# Fitting a nanobody to a B30.2/SPRY domain

How does a binder grip a surface where acidic, basic and greasy side chains lie close together? This site, on a B30.2/SPRY domain-containing protein from a tetrapod, is built mostly of loops that mix all three. Charged groups need partners to make up for the water they shed, while hydrocarbon needs a snug fit.

The target sequence: MLLTDSVTLSPVNVTLDPATAQSNLILSEDRKSVRHGDKRQELADNPGRFEPYVIVLGAEEFTGGRHYWEVEVGKKPEWTLGVCRESVRRKGSISVTSENGYFVVCLRDGEKYWARTSPLTPLPVRVRPSRVGIFLDYEAGEISFYNVTDRSHLFTFTDTFSEMLRPYFSPCLNEGGKNADPLIICPVPEKA

The starting nanobody: QVQLQESGGGLVQAGGSLRLSCTASGRTFIIIAMGWFRQAPGKEREFVATVSRSGSLIDYADSVKGRFTISRDNAKNTVYLQMNSLKPEDTAVYYCAATNGSIGTDVEDYDYWGQGTQVTVSS

Predicted structure:
């Protein structure tokens, strides 16, 4: 388990990039949380802003090294987390899969966990995560996902990376309040 | 759990219009999005359009953008596809789809499917 193994973690202080956020997404002032709101905000139509899919990227831009961050998912019945290439399509019809540069794990319908490979890979999750860890090893070509709640491994994508990678966040639609809780980026432990 | 019934297909000349309807019945309260896919002979089923329950998320395949409009009447549990400026390339069986999970553009994102309605566009 990476969280307790001898391998050195490289924690990174991830923040959200409001310039990429789809227009219904509400970010906290400290850019550490995101939720889906009912009202579309009047925001600049940046080329990098996702529309219509409810996605926001982290501000951090990875071109090498090892990086680790954690996201509190709480009891949300739907979410998608991971990493994507800077070059992914922002506007209109997208297929969110590793073939298209999205390296993400999702929860759907409250109990169905998937890695978004082509075809999708179901994940046998035994303990519901309230917090998910994401580890990028750029040179090894690996993006690993962990259930921090029980310290178990969820999935590892393997690829050859040659472009900038960004953290990826989707709280998914709030569904009339049923999925209204935010995704929260956890603080980096400081230390001793 | 959820049944979907399409209607409105038929034969139309190139440049013409058709309006498809899809009515959901059963446990409709679980549906978060509905959409349309199509399948031409010898090809795989492909995304056409999708709309969330609230209408806040709408998307179209590039090949139909500007010509097709998806809309939704929640009181009737019905989704519509207005197809204008039809081309012979639009000839296909059109399938209504619904999801109780995440909205998306992949066949695997959708949990419930109709039986399909044929649209034929003659040149």
């Amino acid at each position: 388990m990476l969280l307790t193994d001898s391998v050195t973690l490289s924690p990174v202080n991830v923040t959200l990039d409001p310039a990429t956020a789809q227009s219904n997404l509400i970010l906290s002032e400290d850019r550490k949380s995101v939720r889906h709101g009912d009202k579309r905000q009047e925001l600049a139509d940046n080329p990098g802003r996702f529309e219509p899919y409810v996605i926001v990227l982290g501000a951090e831009e990875f071109t090498g090294g090892r990086h680790y961050w954690e996201v509190e998912v709480g009891k949300k019945p739907e979410w998608t987390l991971g990493v994507c290439r800077e070059s992914v399509r922002r506007k209109g019809s997208i297929s969110v899969t590793s073939e298209n540069g999205y390296f993400v794990v999702c929860l759907r319908d409250g109990e169905k966990y998937w890695a978004r490979t082509s075809p999708l890979t179901p994940l046998p999750v035994r303990v519901r995560p309230s917090r998910v860890g994401i580890f990028l090893d750029y040179e090894a070509g690996e993006i690993s996902f962990y259930n921090v709640t029980d310290r178990s491994h969820l999935f590892t994508f393997t690829d050859t990376f040659s472009e900038m990678l960004r953290p990826y966040f989707s709280p998914c639609l709030n569904e009339g309040g049923k999925n209204a809780d935010p995704l929260i980026i956890c603080p980096v432990p400081e230390k001793a | 759990q959820v049944q979907l019934q399409e209607s409105g297909g038929g034969l139309v000349q190139a440049g013409g219009s058709l309006r498809l309807s899809c009515t959901a019945s059963g446990r409709t309260f679980i549906i978060i999005a509905m959409g349309w896919f199509r399948q031409a002979p010898g090809k795989e089923r492909e995304f056409v359009a999708t709309v969330s329950r609230s209408g806040s998320l709408i998307d179209y395949a590039d090949s139909v953008k500007g010509r097709f409009t998806i809309s939704r009447d929640n009181a009737k549990n019905t989704v519509y596809l207005q197809m204008n400026s039809l081309k012979p390339e639009d000839t296909a069986v059109y399938y209504c789809a619904a999801t109780n999970g995440s909205i998306g553009t992949d066949v695997e994102d959708y949990d419930y499917w109709g039986q399909g309605t044929q649209v034929t566009v003659s040149s």

Residues are numbered sequentially along each chain, not by an antibody scheme. All structures here are computed, and the effect of each mutation is inferred from the predicted interface rather than measured. Each step modifies the current lead, initially the starting nanobody.

## 1. Positions 59 and 111

What happens with glutamate in place of Asp59 and serine in place of Asp111? The binder's Asp59, in CDR2, rests against target Pro52, Tyr53, Gly92 and Ser93, hydrogen bonding to Tyr53 and the Ser93 backbone. Its Asp111, in CDR3, grazes target Lys112.

Predicted binding is greatly reduced, and no reliable arrangement emerges. Glutamate may overreach those hydrogen bonds, though either mutation could be responsible.

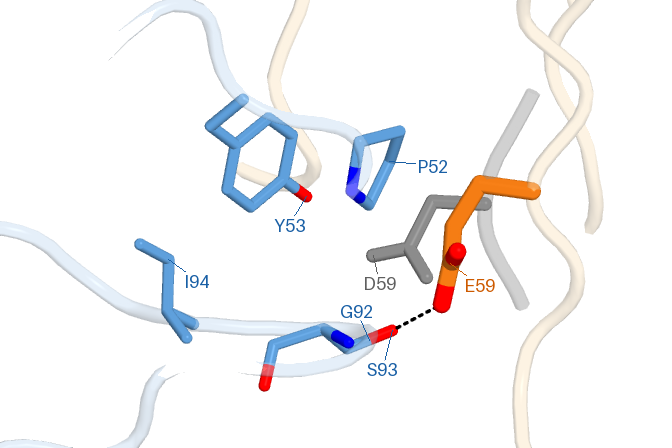
Glutamate in place of Asp59 near target Pro52, Tyr53 and Ser93, with the old side chain gray, the new one orange and target residues blue. In every panel, a dashed line is a polar contact in that particular model; only those that persist from model to model count as bonds in the text.

## 2. Position 102

The binder's Ser102, in CDR3, lies against target Arg108. How does glutamate fare in its place?

It is predicted to weaken binding sharply, leaving the nanobody's placement uncertain. Pairing with arginine sounds attractive, but target Glu78 is also nearby, and space may be short.

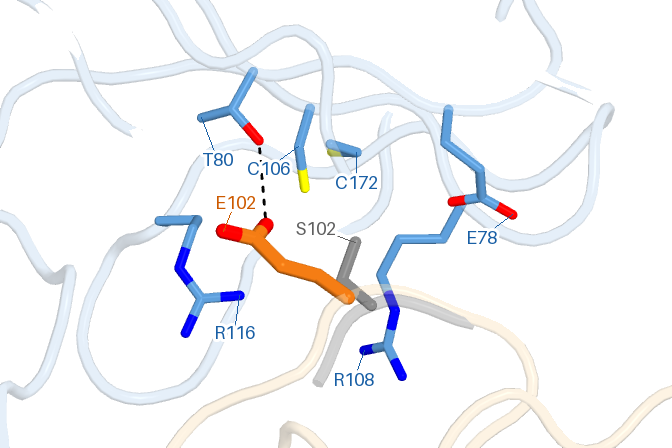
Glutamate in place of Ser102, with target Glu78, Arg108 and Arg116.

## 3. Position 99

What about glutamine in place of Thr99, a CDR3 residue that only brushes target Arg108?

The modelled interaction gets weaker. Gln99 finds no lasting partner. Binder Ser102 gains a backbone hydrogen bond to target Glu78 and binder Ile103 meets target Leu173, but binder Glu108 leaves target Pro119, suggesting that the loop shifts.

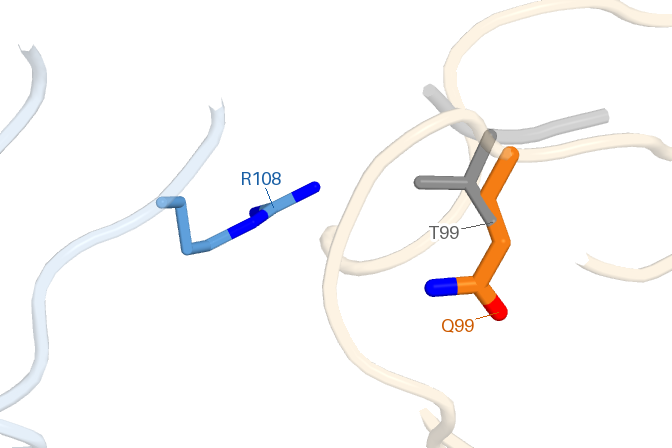
Glutamine in place of Thr99, beside target Arg108.

## 4. Positions 59 and 101

What follows from asparagine in place of Asp59 and lysine in place of Gly101? The binder's Asp59 hydrogen bonds to target Tyr53 and Ser93, while Gly101, in CDR3, skims target Glu78, Arg108 and Asp109.

This variant is predicted to bind far more weakly, with no dependable placement. Lost charge at 59, added bulk at 101, or both could be the cause.

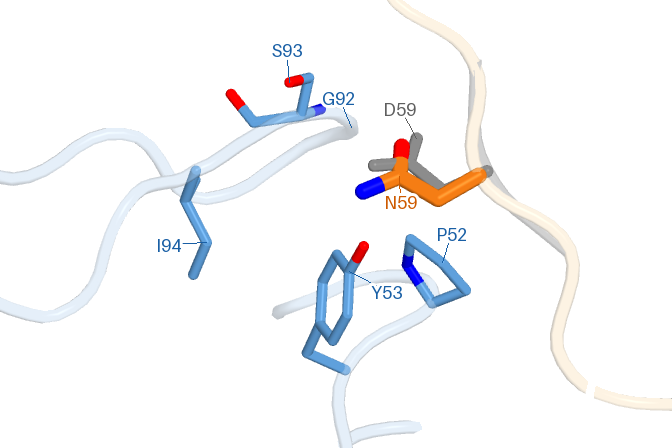
Asparagine in place of Asp59, overlaid on the earlier design's pose near target Pro52, Tyr53 and Ser93.

## 5. Position 52

The binder's Ser52, in CDR2, makes glancing contact with target Leu173. What does histidine do in its place?

Predicted binding is sharply reduced, and the complex cannot be modelled with confidence. The ring may need more room than this position offers.

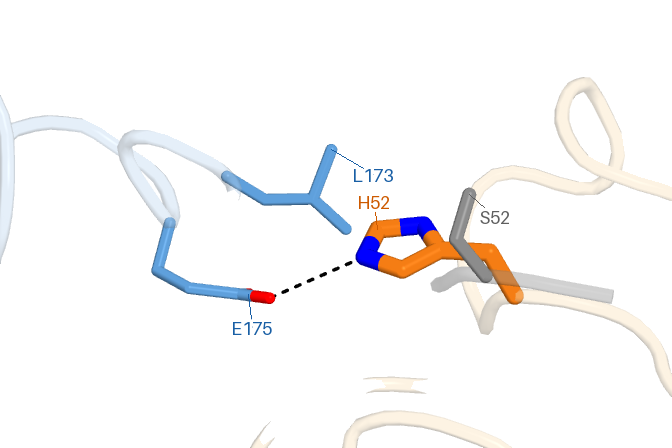
Histidine in place of Ser52, with target Leu173 and Glu175.

## 6. Position 100

In CDR3, the binder's Asn100 hydrogen bonds to target Asp109. How does histidine in place of Asn100 compare?

The modelled interaction gets much weaker. Yet His100 keeps the bond and nestles against that aspartate, while binder Ile103 and Thr105 reach target Leu173 and Tyr53, respectively. Binder Glu108 loses target Pro119, but the contacts hardly explain so large a drop.

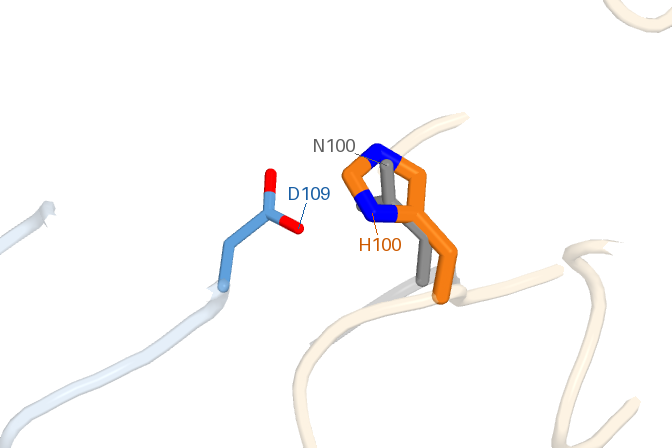
Histidine in place of Asn100, beside target Asp109.

## 7. Position 52

What about threonine in place of the binder's Ser52, which just reaches target Leu173?

One added methyl group is predicted to weaken binding greatly. Thr52 still only grazes Leu173, while binder Ile103 gains target Tyr53 and binder Glu108 loses target Pro119. Taken with histidine, this suggests little tolerance for extra bulk, although the contacts show no clear cause.

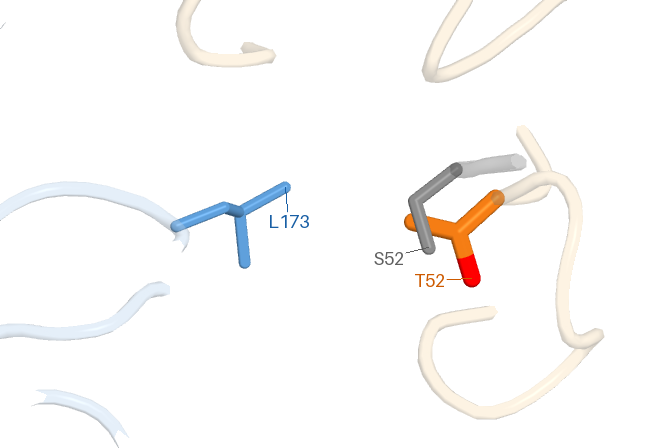
Threonine in place of Ser52, beside target Leu173.

## 8. Positions 101 and 108

What comes of tyrosine in place of both Gly101 and Glu108? The binder's Gly101 skims target Glu78, Arg108 and Asp109, and its Glu108, in CDR3, leans on target Pro119 and Leu120.

Predicted binding is greatly reduced, with no trustworthy arrangement. Either ring might displace the loop, and their effects cannot be separated.

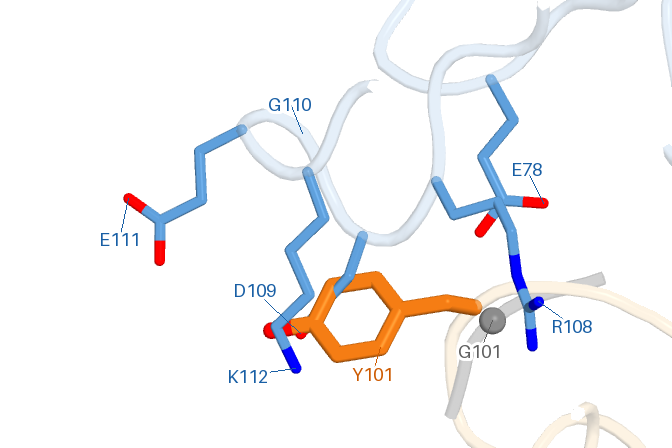
Tyrosine in place of Gly101, overlaid on the earlier design's pose near target Glu78, Arg108 and Asp109.

## 9. Position 102

How does aspartate behave in place of the binder's Ser102, against target Arg108?

The variant is predicted to bind much more weakly. Asp102 lies against target Cys172 instead. Closer packing of binder Asn100 with target Asp109, and binder Ile103 with target Tyr53 and Leu173, does not compensate. Both acids fare poorly, perhaps because charge is costly to bury here.

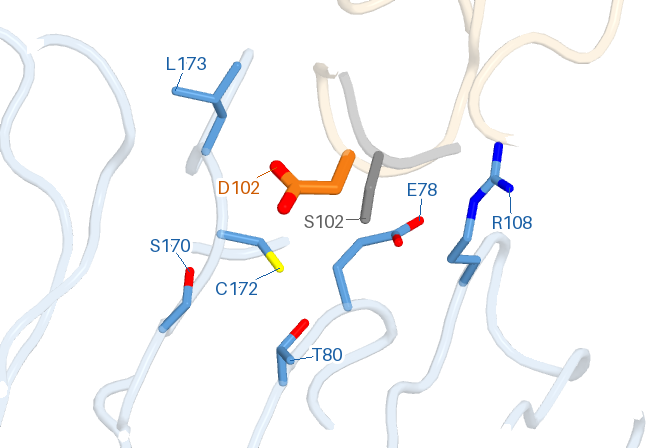
Aspartate in place of Ser102, with target Glu78, Arg108 and Cys172.

## 10. Position 101

What does histidine do in place of the binder's Gly101, which lightly contacts target Glu78, Arg108 and Asp109?

The modelled interaction gets far weaker, and its geometry is uncertain. This lone mutation suggests that the loop needs glycine's smallness or backbone freedom, which would also fit the lysine and tyrosine variants.

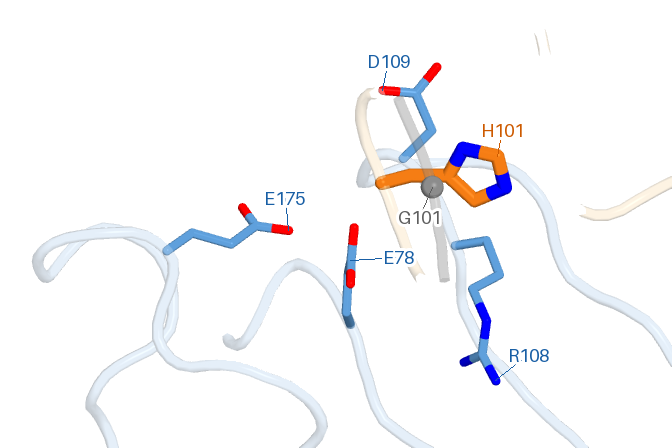
Histidine in place of Gly101, with target Glu78, Arg108 and Asp109.

## 11. Position 32

The binder's Ile32, in CDR1, sits against target Glu175. How does histidine fare in its place?

Predicted binding is reduced. His32 keeps that contact, and binder Ser102 trades target Arg108 for hydrogen bonds to target Glu78 and the Leu173 backbone. Binder Leu57 loses target Tyr53, and binder Glu108 loses target Pro119. The new bonds apparently fail to repay the lost packing.

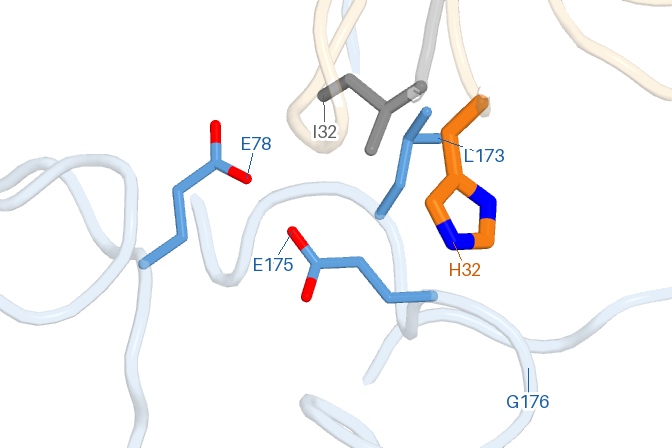
Histidine in place of Ile32, with target Glu78, Leu173 and Glu175.

## 12. Positions 100 and 102

What happens with glutamate in place of Asn100 and lysine in place of Ser102? These binder residues contact target Asp109 and Arg108, respectively.

The pair is predicted to weaken binding severely, and no convincing complex forms. Each mutation puts a charge near a like charge, so repulsion is plausible at either site.

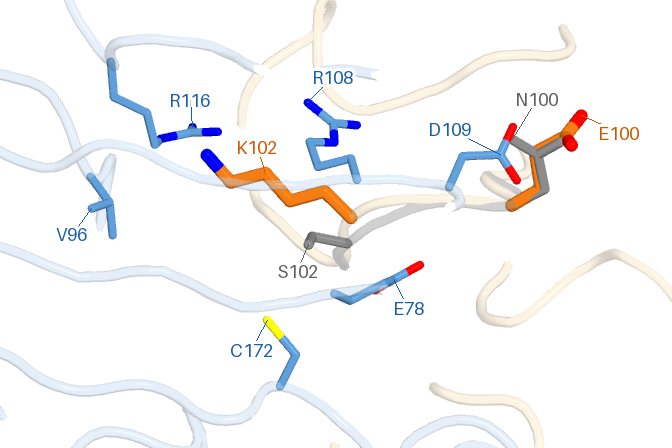
Glutamate in place of Asn100 and lysine in place of Ser102, overlaid on the earlier design's pose near target Arg108 and Asp109.

## 13. Positions 59 and 109

What about tyrosine in place of Asp59 and asparagine in place of Asp109? The binder's Asp59 hydrogen bonds to target Tyr53 and Ser93. Its own Asp109, in CDR3, forms a salt bridge with target Arg116 and a backbone hydrogen bond to target Arg108.

The modelled interaction gets much weaker, without a reliable placement. Tyrosine may crowd its loops, and asparagine cannot form a salt bridge; either might suffice.

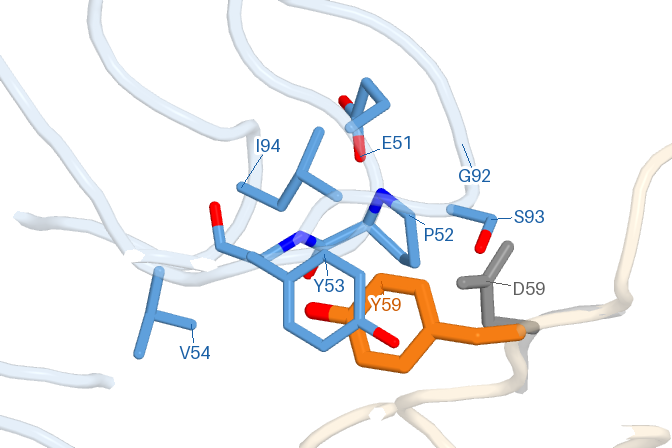
Tyrosine in place of Asp59, overlaid on the earlier design's pose near target Pro52, Tyr53 and Ser93.

## 14. Position 109

What is the effect of lysine in place of the binder's Asp109, which pairs with target Arg116 and bonds to Arg108?

Predicted binding is greatly reduced, and the nanobody's position is unresolved. Charge reversal probably turns attraction into repulsion beside these arginines.

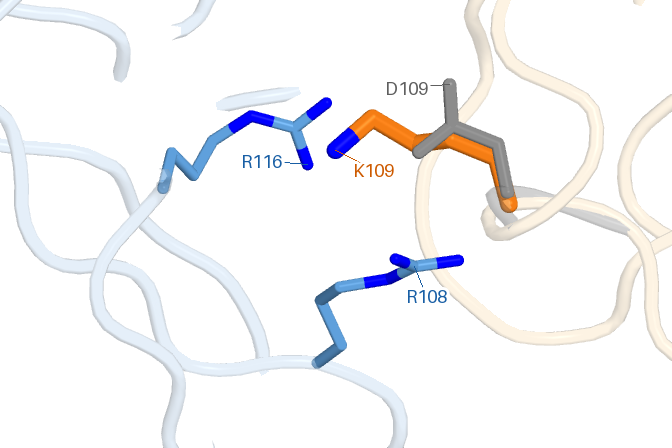
Lysine in place of Asp109, with target Arg108 and Arg116.

## 15. Position 105

The binder's Thr105, in CDR3, rests on target Ile94 and hydrogen bonds to its backbone. What does valine do in its place?

Predicted binding is improved, and this variant becomes the current lead. Val105 gives up the bond but fits against target Tyr53, Ser93, Ile94 and Ser95. Valine has nearly threonine's shape, with a methyl for the hydroxyl, so this patch seems to prefer nonpolar packing.

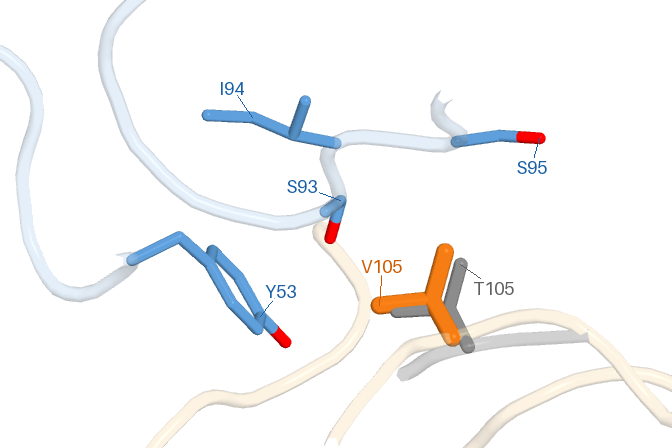
Valine in place of Thr105, with target Tyr53, Ser93, Ile94 and Ser95.

## 16. Position 103

In the current lead, Ile103 of CDR3 lies against target Leu173. How does methionine fare in its place?

It is predicted to weaken binding. Met103 contacts target Tyr53 instead, and binder Leu57 loses that tyrosine. The longer, more flexible chain may compete for a surface already in use.

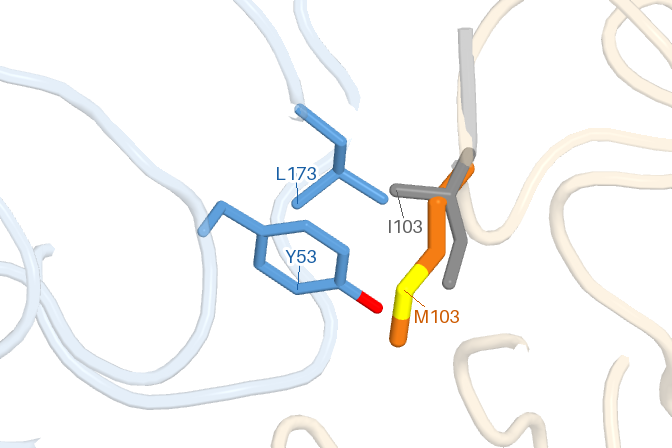
Methionine in place of Ile103, with target Tyr53 and Leu173.

## 17. Positions 54 and 100

What follows from tyrosine in place of Ser54 and arginine in place of Asn100? The binder's Ser54, in CDR2, has no consistent partner, while Asn100 hydrogen bonds to target Asp109.

The variant is predicted to bind more tightly and becomes the current lead, retaining Val105. Tyr54 covers target Glu175 and Gly176, and Arg100 lies along target Asp109, forming a salt bridge. Arginine supplies a dependable positive charge that histidine and glutamate lack, but neither mutation can take sole credit.

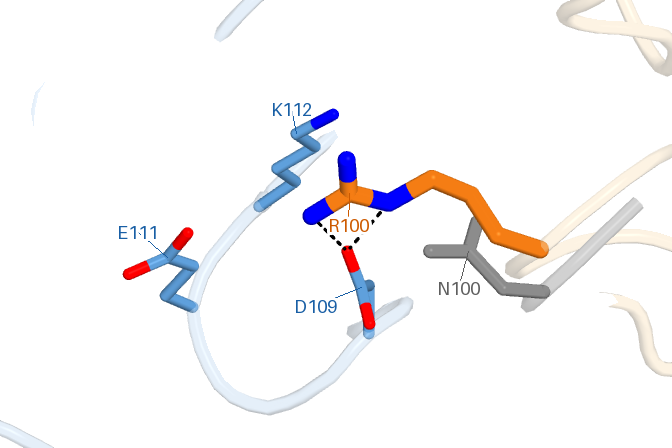
Arginine in place of Asn100, with target Asp109, Glu111 and Lys112.

## 18. Position 50

What about isoleucine in place of Thr50, a CDR2 residue that brushes target Tyr53?

Predicted binding is essentially unchanged, so the current lead stays. Ile50 remains a marginal contact. Binder Ile103 gains target Tyr53 while binder Asp106 loses packing with target Ser95, perhaps an even trade.

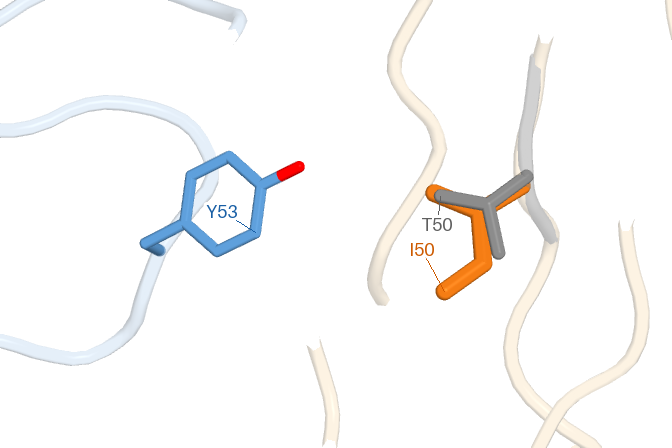
Isoleucine in place of Thr50, beside target Tyr53.

## What this target wants

The best design comes from step 17 and carries Tyr54, Arg100 and Val105. Its interface is confidently modelled, and it is predicted to bind far more tightly than the starting nanobody.

Its sequence: QVQLQESGGGLVQAGGSLRLSCTASGRTFIIIAMGWFRQAPGKEREFVATVSRYGSLIDYADSVKGRFTISRDNAKNTVYLQMNSLKPEDTAVYYCAATRGSIGVDVEDYDYWGQGTQVTVSS

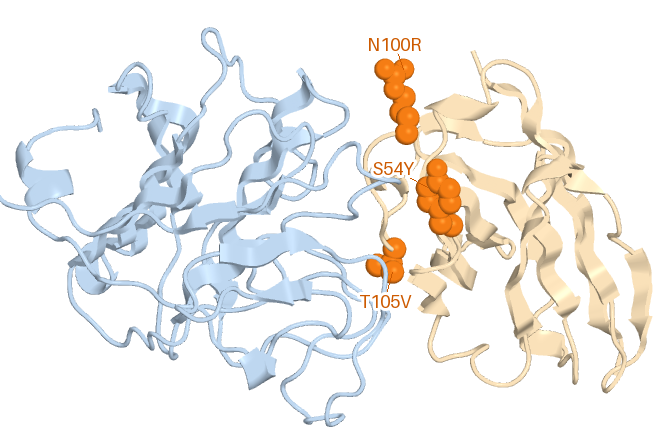
The final complex, with the target pale blue, the binder pale orange and side chains that differ from the start as orange spheres.

The predictions favor matched charges. Binder Asp106 and Asp109 pair with target Arg116, binder Asp62 with target Arg89, and binder Arg100 with target Asp109. Binder Asp59 hydrogen bonds to target Tyr53 and Ser93, and every variant replacing it fares poorly, though each carries a second mutation.

They also favor well-fitted packing. Compact, nonpolar Val105 sits against target Ser93 and Ser95, and the binder's Leu57 against target Pro52, Tyr53 and Leu173. The binder's Ile32 and aromatic Tyr54 cover target Glu175, with Tyr54 supported only in combination with Arg100. Binder Glu108 holds target Pro119 and Leu120, and several variants predicted to bind more weakly lose the proline contact.

On the binder, the predictions argue against enlarging Ser52 or Gly101, charging position 102, reversing the charge at 109, or introducing histidine at 32 or 100, glutamine at 99 or methionine at 103. Slight contact with the target does not mean that a position has room to spare.